# Fitting a minibinder to a peptidase M15A domain

How does a helical binder grip a surface where charged side chains and exposed backbone sit among small nonpolar patches? Every polar group it covers gives up water and needs something in return. That was the problem posed by this site on a peptidase M15A C-terminal domain-containing protein.

Our target: MKYFSTFEFDSPDSPGSGMKMDLGFLKMLDKAREVADIPFVITSGYRTPQYNDRVGGVDGSAHTRGFAADIACRDSVSRYNIIKSLQVAGFTRIGIASTFIHVDNDPDKPQEVIWVY

Our starting minibinder, 78 residues long: DAKKLAVQQSIALHDLRAKLTDEILEAREKKSPKYAEALEKFKVETQKMLDNMTDPSVKEMNQMRVNKMVSWFEEMGQ

A model of the two together, with the target as the first chain:
Amino acid sequence: MKYFSTFEFDSPDSPGSGMKMDLGFLKMLDKAREVADIPFVITSGYRTPQYNDRVGGVDGSAHTRGFAADIACRDSVSRYNIIKSLQVAGFTRIGIASTFIHVDNDPDKPQEVIWVY
Amino acid sequence: DAKKLAVQQSIALHDLRAKLTDEILEAREKKSPKYAEALEKFKVETQKMLDNMTDPSVKEMNQMRVNKMVSWFEEMGQ
Repeated sequence: MKYFSTFEFDSPDSPGSGMKMDLGFLKMLDKAREVADIPFVITSGYRTPQYNDRVGGVDGSAHTRGFAADIACRDSVSRYNIIKSLQVAGFTRIGIASTFIHVDNDPDKPQEVIWVY
Repeated sequence: DAKKLAVQQSIALHDLRAKLTDEILEAREKKSPKYAEALEKFKVETQKMLDNMTDPSVKEMNQMRVNKMVSWFEEMGQ
């Protein structure tokens, strides 16, 4: 990967756990980062089931299988750029929050969706 | 035990990074002259927690992540 190291995706209760991220997901995210040409600050990556439960994540969250990341984002210009770049990289599952963008490539979930929190 | 403490410290740092990241990005969104102040607060407060971490490998991994975040925020502020 050109832009990311796996430690950026660690579940905070399990340092080193970013090694459990799906490599296909990381390759796609790396491409999105290159297209966007702005830093992606990862606020959530891999989550252990225990940590996922602690933060109120749903059972079966893509984060617990290493298919997801949350990218810090507050301003409209960055939001547009990140979403566009994620789509160019091939992502078809994007969640929009006021302070972050969730992206995943979880094959077990509905495809071609954008949702808001 | 020692493992529980290290986990608690790592989670606490994660929460602090999230809070301070939001403050930095809010300052950037508002084009506030306090962007540099928010970034300095991020550096100082996260380093204070890192210096108190008890497990060397947890400390090193978290230090690498903080260092990378600082580098990105410095780039964003230019």

All structures and binding outcomes here came from computer models, with nothing measured. The binder faced the target with helices 1 and 3. Each trial altered the baseline, the best design so far, and substitutions were carried forward only when predicted binding improved.

## 1. p.Ser57Asp

We began in helix 3, where binder Ser57 had no lasting target contact. The verdict on p.Ser57Asp was essentially unchanged predicted binding. Aspartate found no partner either, which probably explained the indifference.

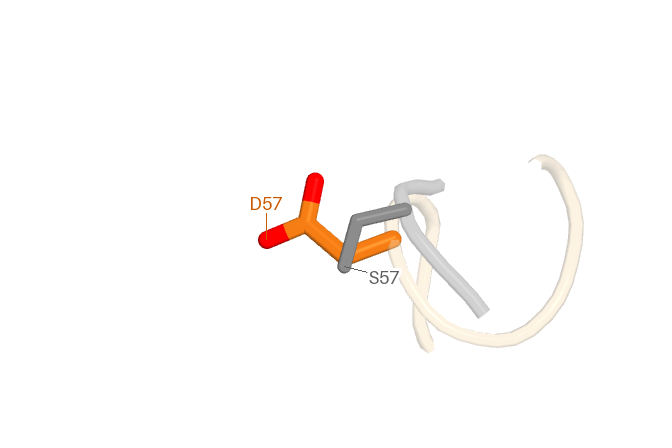
Here is p.Ser57Asp, old side chain gray and new orange, with no target residue (blue in other close-ups) near enough to draw. In every panel, a dashed line is a polar contact in that particular model; only those that persist from model to model count as bonds in the text.

## 2. p.Ile11Trp/p.Lys68Asn

Binder Ile11, in helix 1, rested against target Pro12, Asp13 and Arg54. Binder Lys68, in helix 3, touched target Phe7, salt-bridged Glu8 and hydrogen-bonded to the Tyr3 backbone. The short version for this pair: predicted binding was far worse. No reliable pose emerged, so crowding by tryptophan and loss of lysine's charge remained guesses.

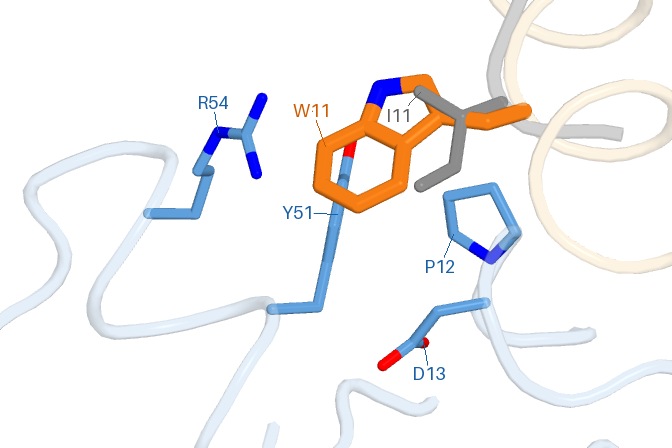
We see p.Ile11Trp beside target Pro12, Asp13, Tyr51 and Arg54.

## 3. p.Leu25Phe

Binder Leu25, in helix 1, lay against target Ala72 and Arg74. Following p.Leu25Phe, modelled binding was practically unaltered. The ring kept both neighbours and reached target Val41, suggesting spare room but little reward for filling it.

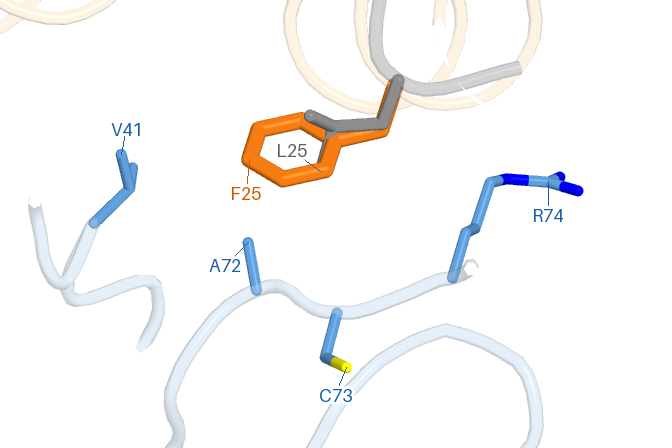
Target Val41, Ala72, Cys73 and Arg74 accompany p.Leu25Phe.

## 4. p.Arg28Tyr/p.Met61Tyr

Binder Arg28, in helix 1, salt-bridged target Asp75 and hydrogen-bonded to Ser78, while binder Met61, in helix 3, touched target Phe7. Once both became tyrosine, the baseline was outperformed in predicted binding, and this design replaced it.

Tyr28 leaned on target Asp75, and Tyr61 on target Pro15 and Gly16. Elsewhere, binder Ile11, Leu25 and Met69 picked up target Tyr51, Cys73 and Val41, respectively, while binder Arg65 left target Phe7. Aromatic rings often sit well on proline and glycine, a plausible source of the gain, though neither substitution was tested alone.

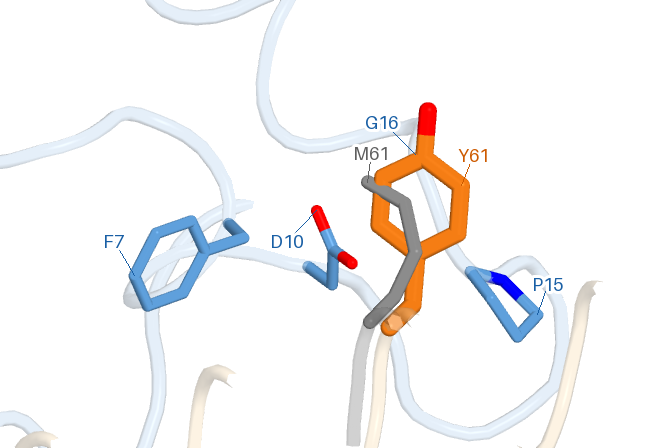
Here is p.Met61Tyr with target Phe7, Asp10, Pro15 and Gly16.

## 5. p.Leu5Arg/p.Arg65Lys

Binder Leu5, in helix 1, had no regular target partner. Binder Arg65, in helix 3, hydrogen-bonded to the target backbone at Glu8, Asp10 and Ile42. With both substitutions installed, the design proved an inferior binder in the models. Arg5 stayed unengaged, Lys65 missed Asp10, and contacts with target Tyr51 and Cys73 lapsed. Perhaps lysine's single amine could not span the same backbone groups.

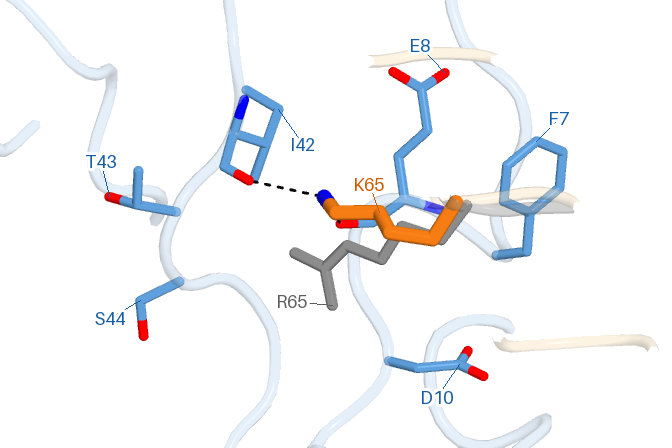
We see p.Arg65Lys with target Phe7, Glu8, Asp10, Ile42, Thr43 and Ser44.

## 6. p.Met69Leu/p.Glu75Leu

In helix 3, binder Met69 touched target Val41, and binder Glu75 touched target Pro39 and salt-bridged Arg33. When leucine went into both positions, predicted affinity fell sharply. Leu69 still reached Val41, but Leu75 disengaged, and packing on target Tyr51, Cys73 and Asp75 disappeared. Losing the carboxylate may have hurt, although either substitution could have shifted the fit.

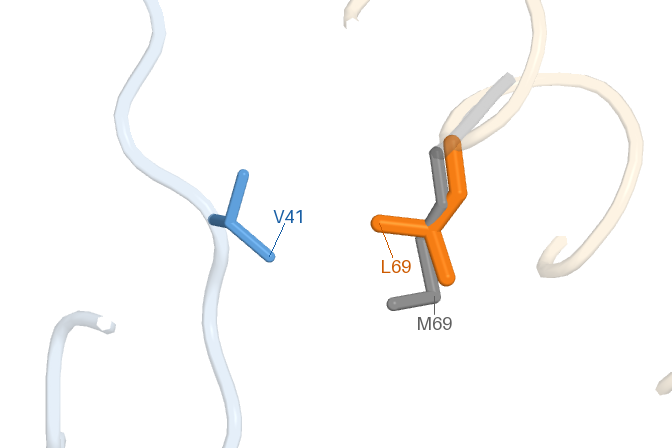
Target Val41 appears beside p.Met69Leu.

## 7. p.Glu26Met/p.Tyr28Asn

Back in helix 1, binder Glu26 and Tyr28 lay against target Arg74 and Asp75, respectively. The verdict on this pair was greatly reduced computed binding. Met26 retained its neighbour, Asn28 only grazed Asp75, and contacts with target Cys73 and Val41 vanished. Asparagine was possibly too short, and removing an acid near Arg74 may have added to the cost.

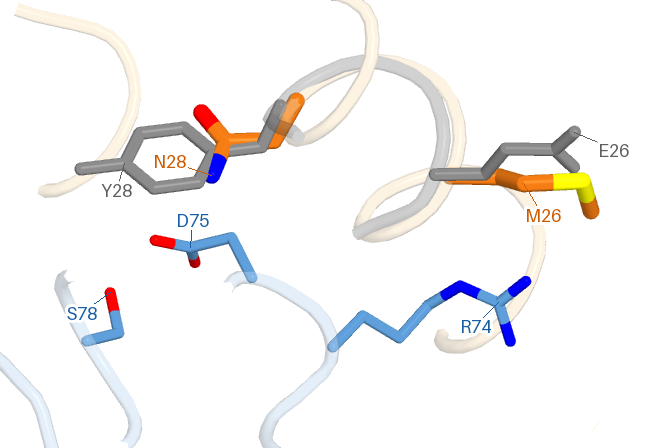
Here is p.Glu26Met/p.Tyr28Asn with target Arg74, Asp75 and Ser78.

## 8. p.Arg65Lys

Now binder Arg65, which bridged the target backbone at Glu8, Asp10 and Ile42, changed alone. The short version: worse expected binding. Lysine again missed Asp10, and binder Leu25 lost target Cys73. This substitution therefore carried a penalty without p.Leu5Arg, perhaps because its charge was less well satisfied there.

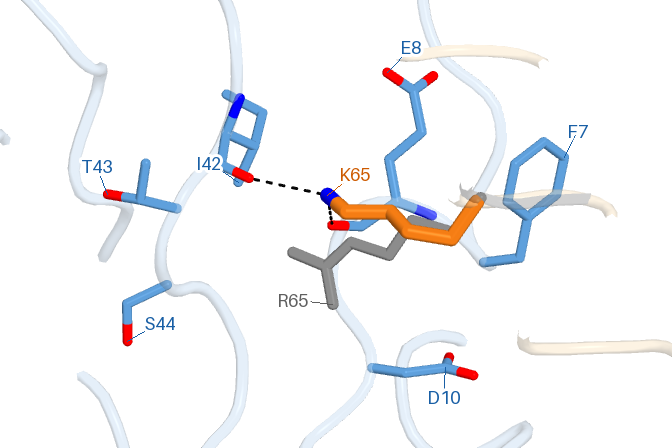
Target Phe7, Glu8, Asp10, Ile42, Thr43 and Ser44 accompany p.Arg65Lys.

## 9. p.His14Phe/p.Val58Met

Binder His14, in helix 1, touched target Pro12 and hydrogen-bonded to Tyr51; binder Val58, in helix 3, met target Pro15. Following these substitutions, predicted binding was severely reduced. The binder could not be placed with confidence. Phenylalanine cannot make histidine's hydrogen bond, a possible cause, but methionine could have shared the blame.

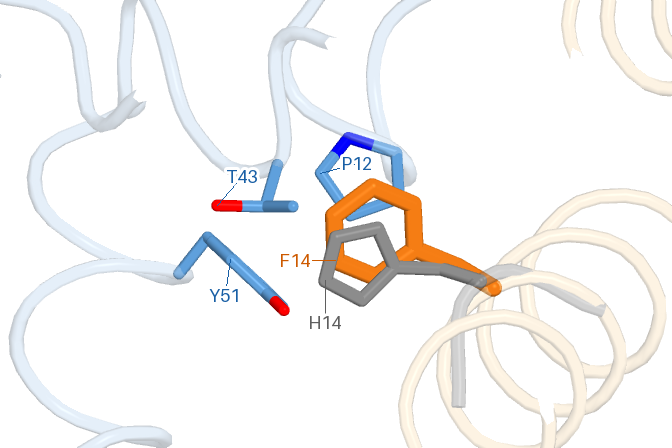
We see p.His14Phe with target Pro12, Thr43 and Tyr51.

## 10. p.Thr21Ile/p.Leu25Tyr

In helix 1, binder Thr21 brushed target Ala72, and binder Leu25 covered target Ala72, Cys73 and Arg74. Once this pair went in, the baseline was by far the better predicted binder. The variant's pose was too uncertain to read. Since phenylalanine had been tolerated at 25, suspicion fell on tyrosine's hydroxyl, the isoleucine, or their combined bulk.

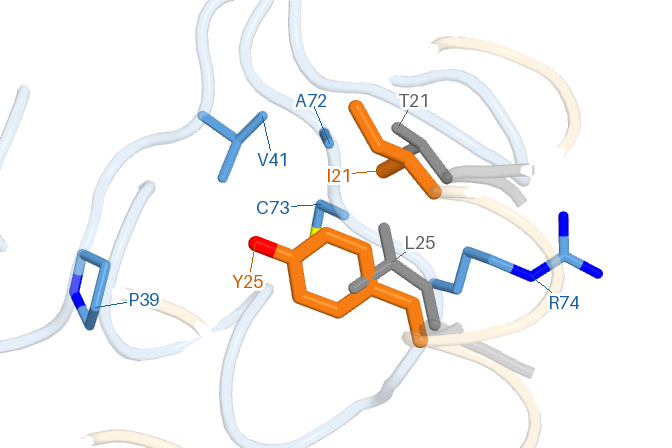
Here is p.Thr21Ile/p.Leu25Tyr with target Pro39, Val41, Ala72, Cys73 and Arg74.

## 11. p.Lys68Ser

Recall that binder Lys68 engaged target Tyr3, Phe7 and Glu8. With serine installed, the design proved a far inferior binder computationally. Ser68 kept only Phe7, presumably lacking the reach for the backbone hydrogen bond and the charge for the salt bridge.

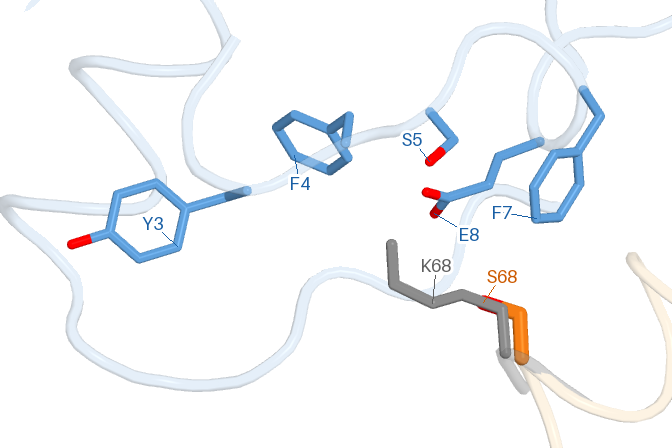
Target Tyr3, Phe4, Ser5, Phe7 and Glu8 accompany p.Lys68Ser.

## 12. p.Trp72Asp

Binder Trp72, in helix 3, spread across target Phe4, Pro39, Phe40 and Val41. When aspartate went in, predicted affinity rose, giving us a new baseline. Asp72 retained just Pro39 and Val41 and sat near the like charge of target Glu8, while binder Ile11 lost target Tyr51. The contacts did not explain this gain.

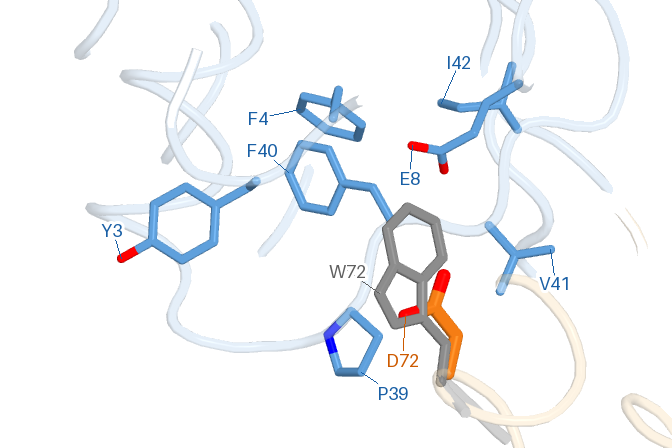
We see p.Trp72Asp with target Tyr3, Phe4, Glu8, Pro39, Phe40, Val41 and Ile42.

## 13. p.Asp72Gln

Binder Asp72 touched target Pro39 and Val41, close to Glu8. The verdict on glutamine was roughly unchanged modelled binding. It kept that packing and hydrogen-bonded to the target's Phe40 backbone, while binder Leu25 lost target Cys73. Apparently the earlier gain owed more to removing tryptophan than to adding charge.

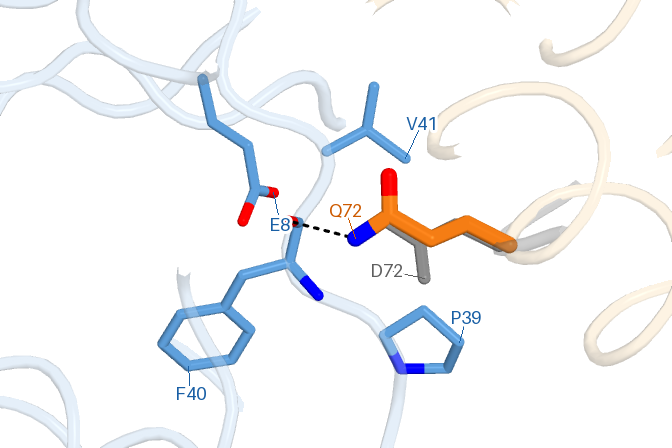
Here is p.Asp72Gln with target Glu8, Pro39, Phe40 and Val41.

## 14. p.Val7Arg

Binder Val7, in helix 1, rested on target Asp13. The short version for arginine: no real change was predicted. It touched Asp13 without forming a salt bridge, so the opposite charges seemingly offered little.

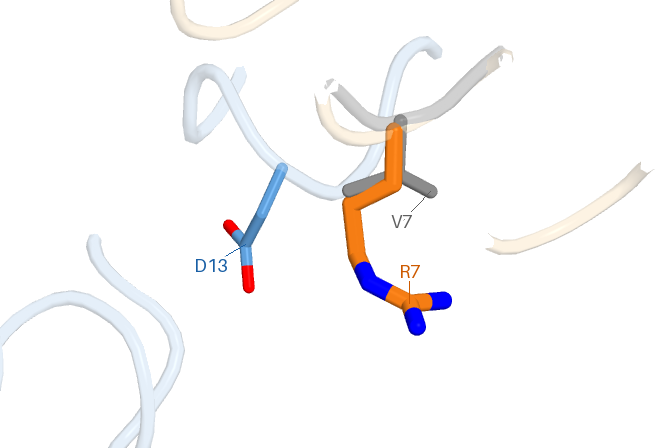
Target Asp13 appears beside p.Val7Arg.

## 15. p.Val7Ala/p.Glu26Asp

Binder Val7 and Glu26 contacted target Asp13 and Arg74, respectively. Following the shortening of both, computed binding was largely unaltered. Ala7 merely skimmed target Pro12 and Asp13, while Asp26 added a salt bridge to Arg74. The effects may have been small, or may have cancelled.

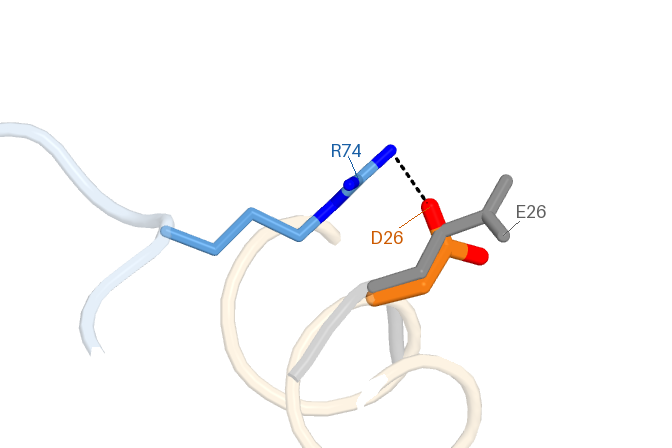
We see p.Glu26Asp with target Arg74.

## 16. p.Asp72Pro/p.Glu75Tyr

Binder Asp72 lay on target Pro39 and Val41, and binder Glu75 now touched only Pro39. Once both were replaced, the baseline was much the better binder in the models. Those contacts survived, but binder Asp22 lost its salt bridge to target Arg74, and binder Val58 and Tyr61 lost target Pro15 and Gly16, respectively. Proline may have distorted helix 3, though tyrosine's part was not isolated.

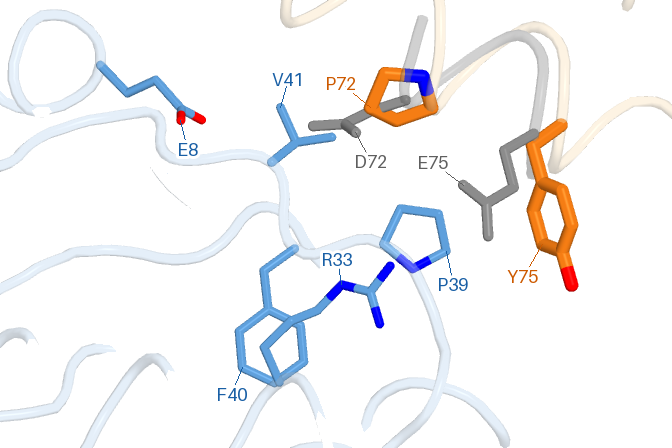
Target Glu8, Arg33, Pro39, Phe40 and Val41 accompany p.Asp72Pro/p.Glu75Tyr.

## 17. p.Tyr28Lys

Binder Tyr28 leaned on target Asp75. With lysine installed, the design was predicted to be a roughly equivalent binder. Lys28 salt-bridged target Asp75 and hydrogen-bonded to Ser78, as the original arginine had, while binder Leu25 lost target Cys73. Charge pairing and ring packing seemed interchangeable here.

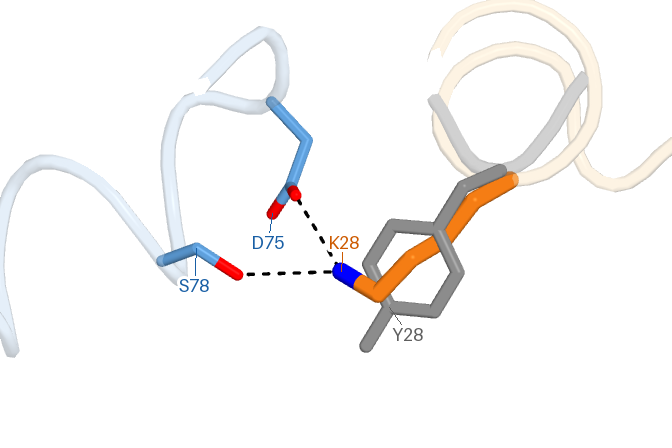
Here is p.Tyr28Lys with target Asp75 and Ser78.

## 18. p.Val58Ile/p.Arg65Gly

Binder Val58 met target Pro15, and binder Arg65 bonded to the target backbone at Glu8, Asp10 and Ile42. When this pair went in, predicted affinity held about level. Ile58 kept Pro15, Gly65 scarcely reached target Phe7, and binder Asp22 lost its salt bridge. The contacts left this tolerance unexplained; perhaps isoleucine compensated, or an empty space cost less than an ill-fitting lysine.

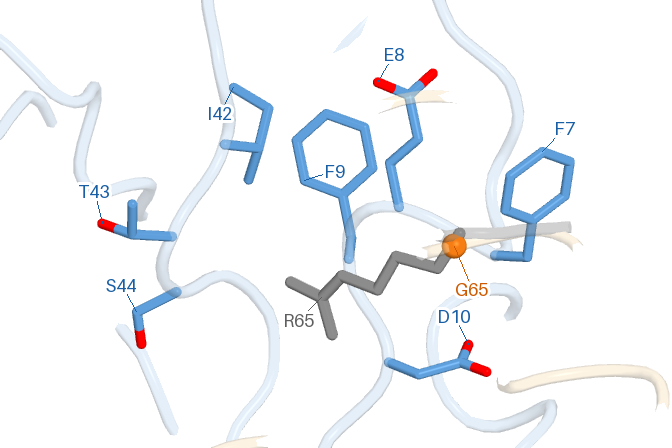
We see p.Arg65Gly with target Phe7, Glu8, Phe9, Asp10, Ile42, Thr43 and Ser44.

## What this target wanted

The best design carried p.Arg28Tyr/p.Met61Tyr/p.Trp72Asp. Its interface was confidently modelled, and its predicted binding was far better than the starting design's.

Its sequence: DAKKLAVQQSIALHDLRAKLTDEILEAYEKKSPKYAEALEKFKVETQKMLDNMTDPSVKEYNQMRVNKMVSDFEEMGQ

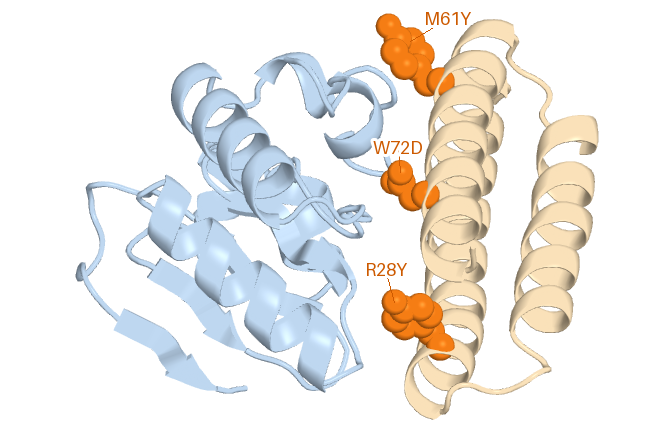
The whole complex shows the target in pale blue, the binder in pale orange and the substituted side chains as orange spheres.

So what did the predictions favor? On binder helix 3, the clearest preference was a long, positive side chain at 68, facing target Glu8. Aspartate or glutamine suited 72 better than tryptophan, and tyrosine at 61, over target Pro15 and Gly16, belonged to a successful pair. Arginine beat lysine at 65, though its hydrogen bonds were dispensable in one combination.

On binder helix 1, the favored designs kept Ile11 and His14 against target Pro12, leucine or phenylalanine at 25, acids around target Arg74, and tyrosine or lysine at 28 to reach target Asp75. Binder positions 7 and 57 were forgiving.

The predictions argued directly against serine at 68 and lysine at 65. On evidence from pairs alone, they also cautioned against proline within helix 3, tryptophan at 11, tyrosine at 25, a short side chain at 28, and nonpolar replacements at 14, 26 or 75.